The binder covers a patch of an SCP2 domain-containing protein from an Acidimicrobiia bacterium. The patch is formed mainly by helices, with a short strand and loops at its edges, and mixes nonpolar and charged side chains.

Target: MGPHPFLSPEWIEAALVLREELASAAPIPVHVARVNLVVTDTPFDDGQFRAYIDTEAGGPLPIPGTLDNADATVILDYPAALAAFVTDDPDIVAHGFLTGTLRVDGDLALVLILFGEGMTDEQAAFARHAQTRLRAITILSED

Starting design, a minibinder of 77 residues: MSRRRRRRRDRRSWRAIAFLADFISEYQEENLEEAGIDPEEAREPLEVIREAVEEEGLEDLLKFVDTLLDYVDRLER

All structures and binding changes here are computed, not measured. Each mutant is made from the working design, the best so far, and compared with it.

The first mutant carries D70R, in the binder's third helix. The starting design has no reliable docked position, so Asp70 has no known partner. The variant is predicted to bind about as before. It too lacks a defined placement, and the working design stands.

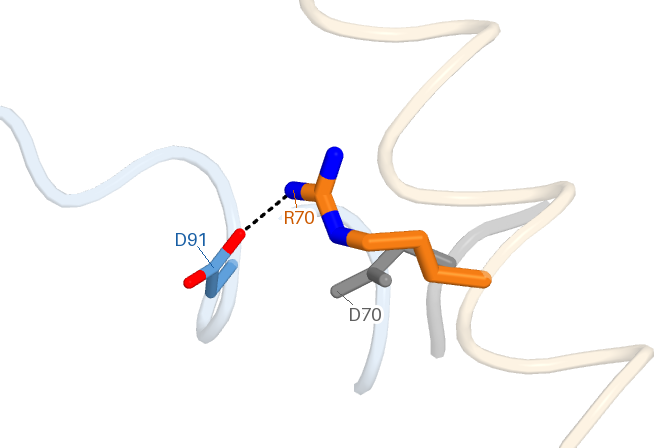
D70R near target Asp91, with the old side chain gray, the new one orange and the target blue. The close-ups each come from a single predicted structure, whose polar contacts are dashed; some don't hold up in repeat predictions, and the text doesn't count them.

Consider D10R, in a loop, together with Y71E, in the third helix. Neither old residue has contacts that can be assigned. The pair is predicted to help binding greatly and becomes the working design. Arg10 forms a salt bridge with target Glu117, while Glu71 lies against target Ala94, His95 and Leu98 and hydrogen-bonds to His95. Either interaction could help position the binder, and this mutant cannot separate them.

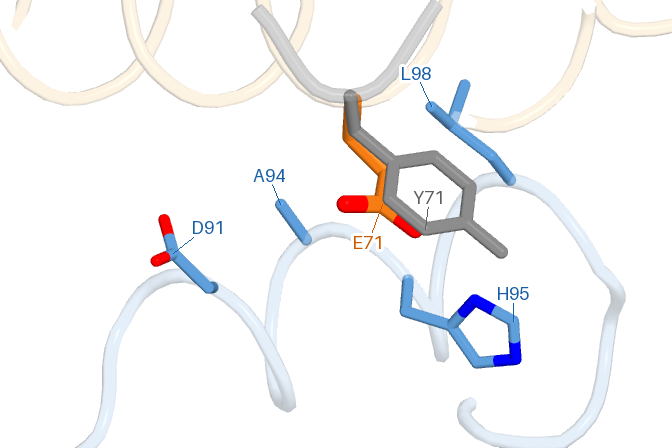
Y71E with target Asp91, Ala94, His95 and Leu98.

W14E and Y27W replace a loop tryptophan resting on target Ile113 and a first-helix tyrosine that contacts target Leu98 and hydrogen-bonds to its backbone. We would expect binding on par with the working design, which is retained. Trp27 preserves both interactions, plausibly because it is also an aromatic hydrogen-bond donor. Glu14 finds no lasting partner and binder Ile17 leaves target Leu112, with little apparent net cost.

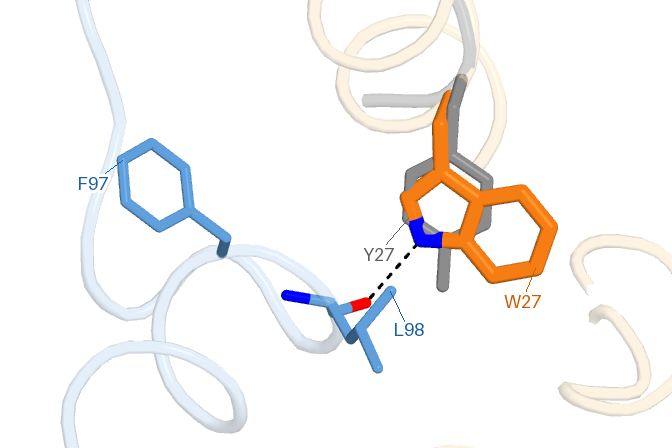
Y27W with target Phe97 and Leu98.

D60N alters a third-helix aspartate that sits against target Glu117, making a backbone hydrogen bond while placing two negative charges close together. This variant keeps its predicted affinity and is not adopted. Asn60 retains the backbone bond, removes the like charge and hydrogen-bonds to the backbone of target Gly116. The repulsion was evidently no major handicap.

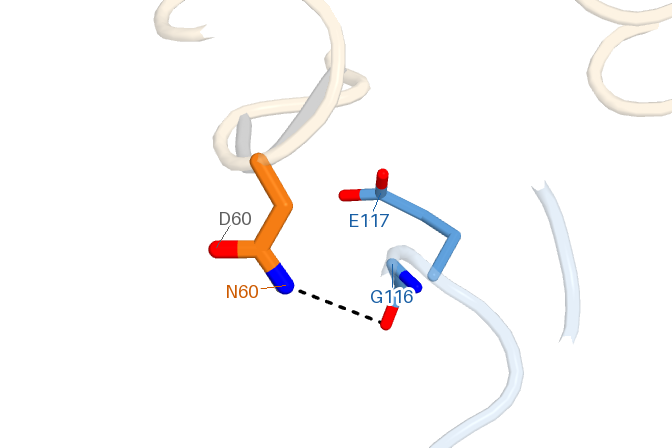
D60N with target Gly116 and Glu117.

Take D60H with L75K, which changes the same aspartate and a third-helix leucine lying on target Leu98. The pair is predicted to hurt binding severely. His60 keeps the hold on Glu117, but Lys75 leaves Leu98 and only grazes target His95. Binder Ile17 also loses target Leu112, while binder Trp14 and Ile37 pick up target Ala109 and Leu98, respectively. Trading a nonpolar contact for a charge is a likely cause, though neither substitution is tested alone.

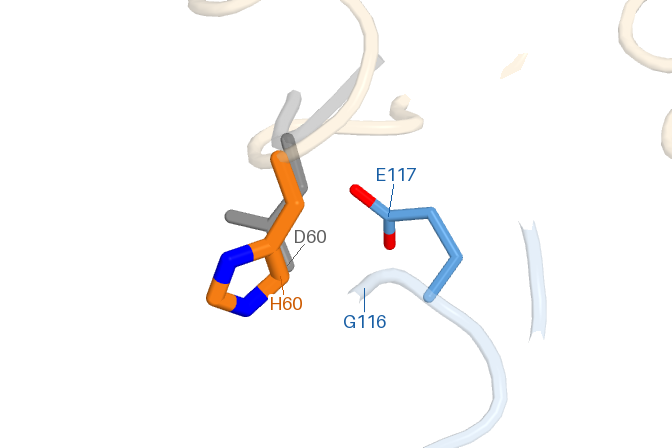
D60H with target Gly116 and Glu117.

L68V and R74K both fall in the third helix, where Leu68 nestles against target Ala94 and Leu98 and Arg74 brushes target Asp91. Expected binding is far weaker than the working design's, and the binder has no dependable placement. Valine is shorter and less suited to helices than leucine, so it may leave a gap, but the lysine could also contribute.

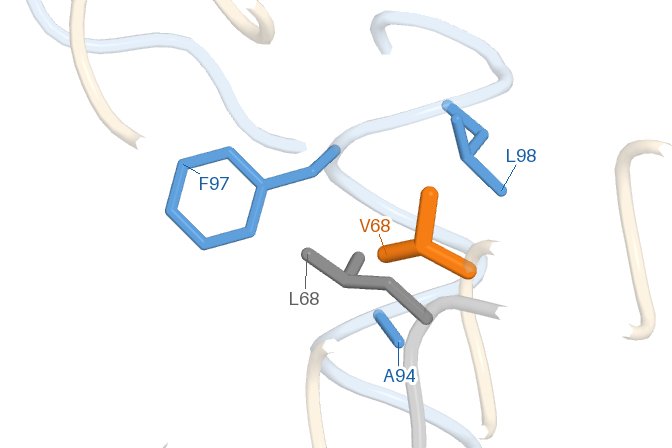
L68V with target Ala94, Phe97 and Leu98.

S25L and T67F replace a first-helix serine that skims target Leu108 and a third-helix threonine set against target Pro90. The variant loses much of its predicted affinity and no longer docks convincingly. Both new side chains are bulkier, so crowding at either site is possible.

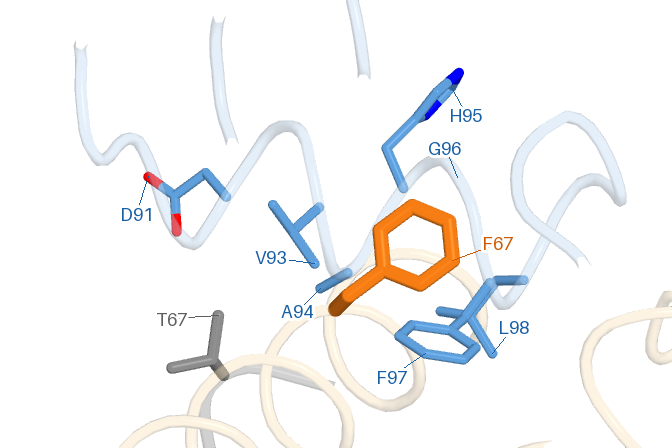
T67F laid onto the earlier design's pose, beside the target stretch from Val93 to Leu98 and Asp91.

Now consider E71K, at the glutamate that touches target Ala94, His95 and Leu98. It is predicted to harm binding greatly, leaving no reliable complex. Lysine reverses the charge and cannot accept a hydrogen bond from His95, which suggests that the carboxylate matters here.

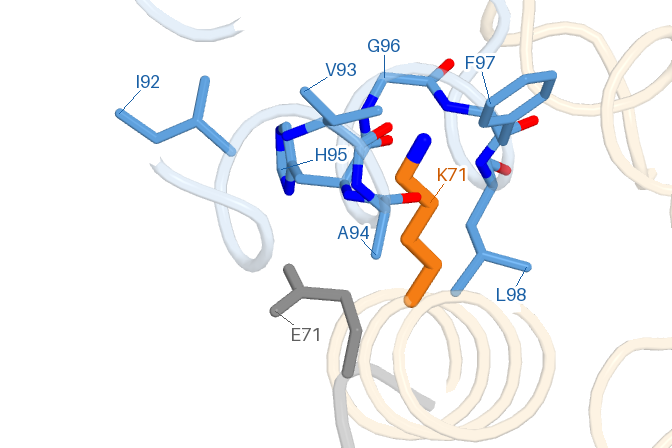
E71K laid onto the earlier design's pose, beside target residues Ile92 to Leu98.

F64H changes a third-helix phenylalanine seated against target Phe97 and Leu112. We would expect much weaker binding than the working design's, and no clear docking emerges. Histidine keeps a ring but is smaller and more polar, probably a poor match for these hydrophobic neighbors.

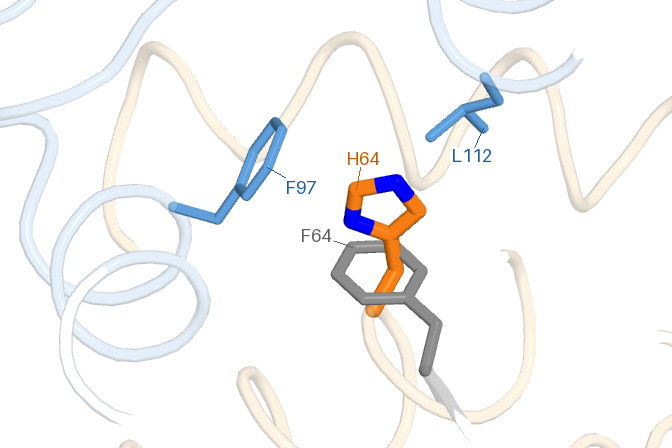
F64H laid onto the earlier design's pose, with target Phe97 and Leu112.

E71F again replaces the binder's hydrogen-bond partner for target His95. This variant suffers a large predicted loss of affinity, and its position is uncertain. Phenylalanine could in principle cover target Leu98, but like lysine it lacks the carboxylate, so nonpolar bulk seems no substitute.

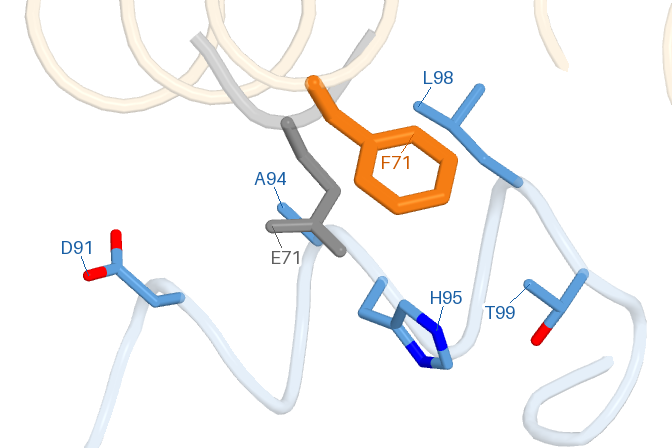
E71F with target Asp91, Ala94, His95, Leu98 and Thr99.

Turn to N31L, at a first-helix asparagine with no persistent target contact. It is predicted to help binding and is carried forward, joining D10R and Y71E in the working design. Leu31 rests on target Thr99. It probably extends the nonpolar interface, and leucine also favors a helix more than asparagine does.

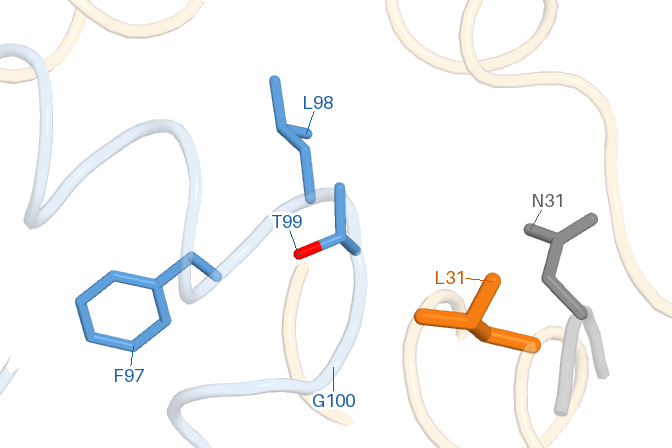
N31L with target Phe97, Leu98, Thr99 and Gly100.

S25N and F64L alter the serine near target Leu108 and the ring against target Phe97 and Leu112. Binding is expected to be weaker than the new working design's. Asn25 lightly touches target Val104 and Leu108. Leu64 loses Phe97 and scarcely reaches Leu112, and binder Val72 comes off target Leu98. These losses point toward position 64, without isolating it.

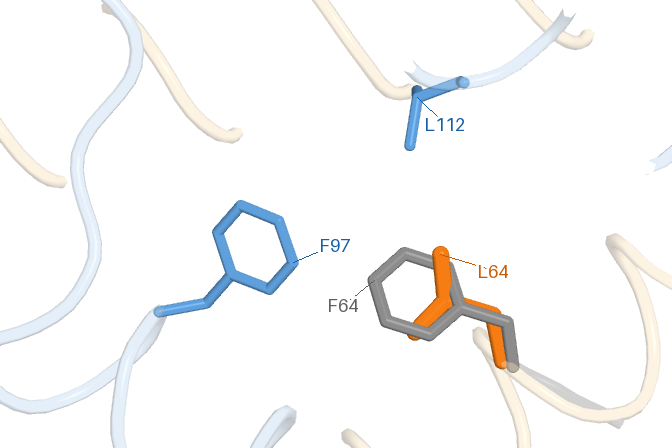
F64L with target Phe97 and Leu112.

E71F is tried again with Leu31 present, replacing the glutamate bonded to target His95. The variant's predicted affinity drops sharply, and its docking is unresolved. The added contact at Thr99 apparently cannot make up for the glutamate.

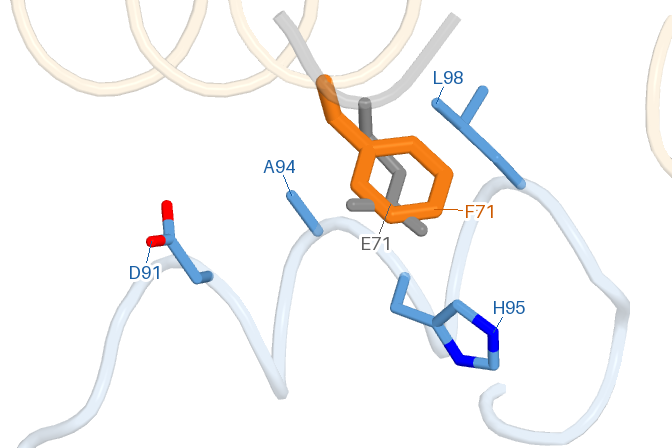
E71F with target Asp91, Ala94, His95 and Leu98.

Consider F64L alone, at the contact with target Phe97 and Leu112. It is predicted to hurt binding badly, with no trustworthy placement. Leucine is hydrophobic, so together with F64H this suggests that the site needs a side chain that is both large and nonpolar, perhaps specifically aromatic.

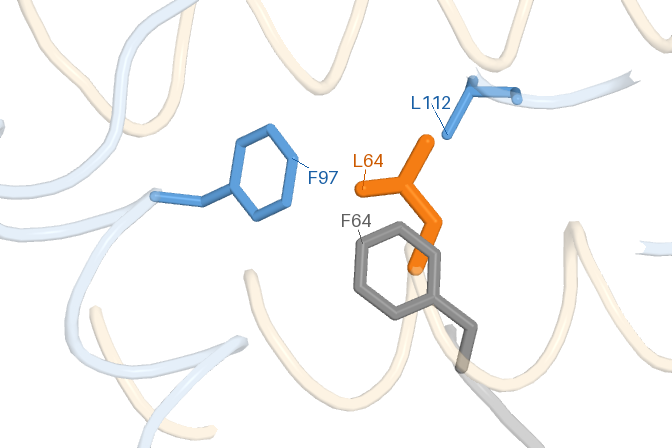
F64L laid onto the earlier design's pose, with target Phe97 and Leu112.

Y27W with F64L changes the tyrosine on target Leu98 and the same phenylalanine. We would expect weaker binding than the working design's. Trp27 again keeps the tyrosine's interactions, while Leu64 only grazes Leu112 and binder Val72 loses Leu98. The contacts do not explain why both double mutants containing F64L fare less badly than F64L alone.

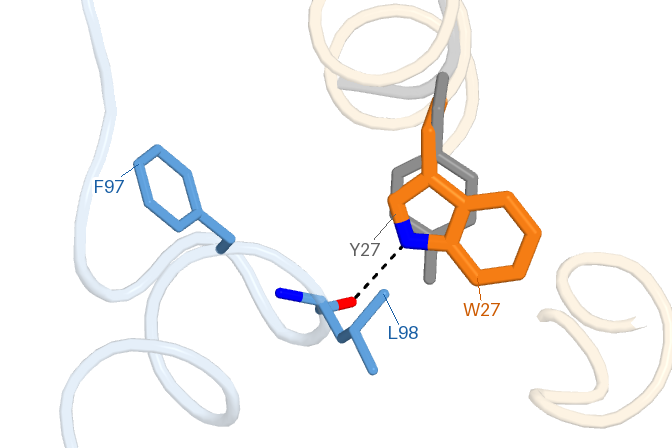
Y27W with target Phe97 and Leu98.

D70R is revisited in the docked binder, where Asp70 has no steady partner. The variant keeps about the same predicted affinity and is not adopted. Arg70 forms a salt bridge with target Asp91, and binder Leu32 gains a contact with target Arg103. An exposed salt bridge may gain little because water already solvates both charges.

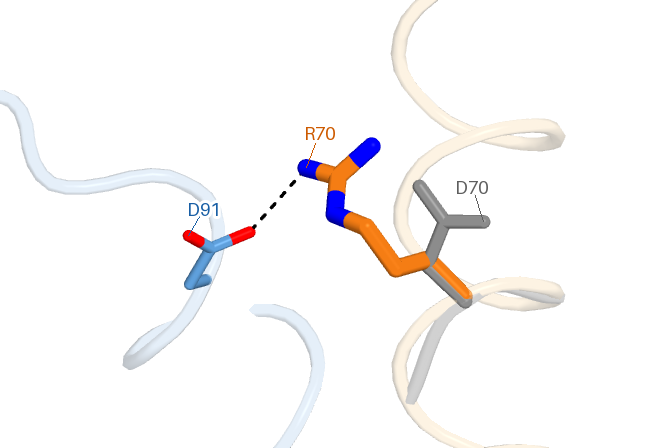
D70R with target Asp91.

The best design overall carries D10R, N31L and Y71E. It is predicted to bind far better than the start, with a confidently modelled interface.

Final design: MSRRRRRRRRRRSWRAIAFLADFISEYQEELLEEAGIDPEEAREPLEVIREAVEEEGLEDLLKFVDTLLDEVDRLER

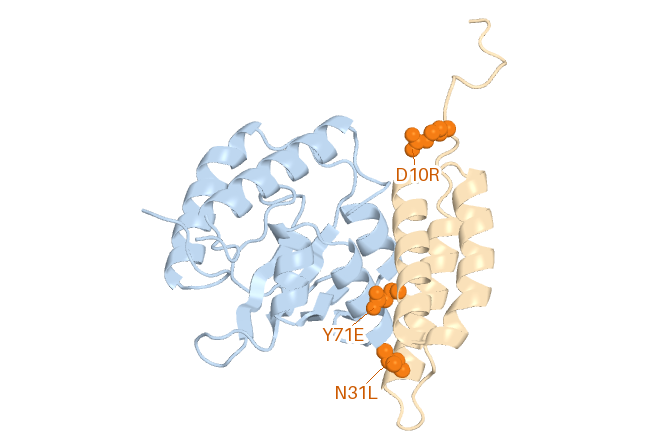
The final complex, with the target pale blue, the binder pale orange and side chains that differ from the start as orange spheres.

The predictions favor a binder whose first and third helices cover the target's hydrophobic surface. The clearest preferences are phenylalanine at binder position 64, against target Phe97 and Leu112, and glutamate at 71, bonded to target His95. Leucine at 31 adds useful contact with target Thr99. Binder Leu68, Val72 and Leu75 surround target Leu98, where tyrosine or tryptophan at 27 also fits, and binder Ile17, Leu20, Ala21 and Ile24 cover the target helix spanning Leu108 to Ile113.

At the edge, binder residues 59 to 61 hold target Glu117 through backbone hydrogen bonds, and position 60 accepts aspartate or asparagine. Arg10's salt bridge is not evident in the final interface, so its value is uncertain, and arginine at 70 brings no clear gain. The predictions argue against leucine or histidine at 64 and against lysine or phenylalanine at 71. On the less direct evidence of double mutants, they also discourage shortening Leu68, placing a charge at 75, and adding large side chains at 25 and 67.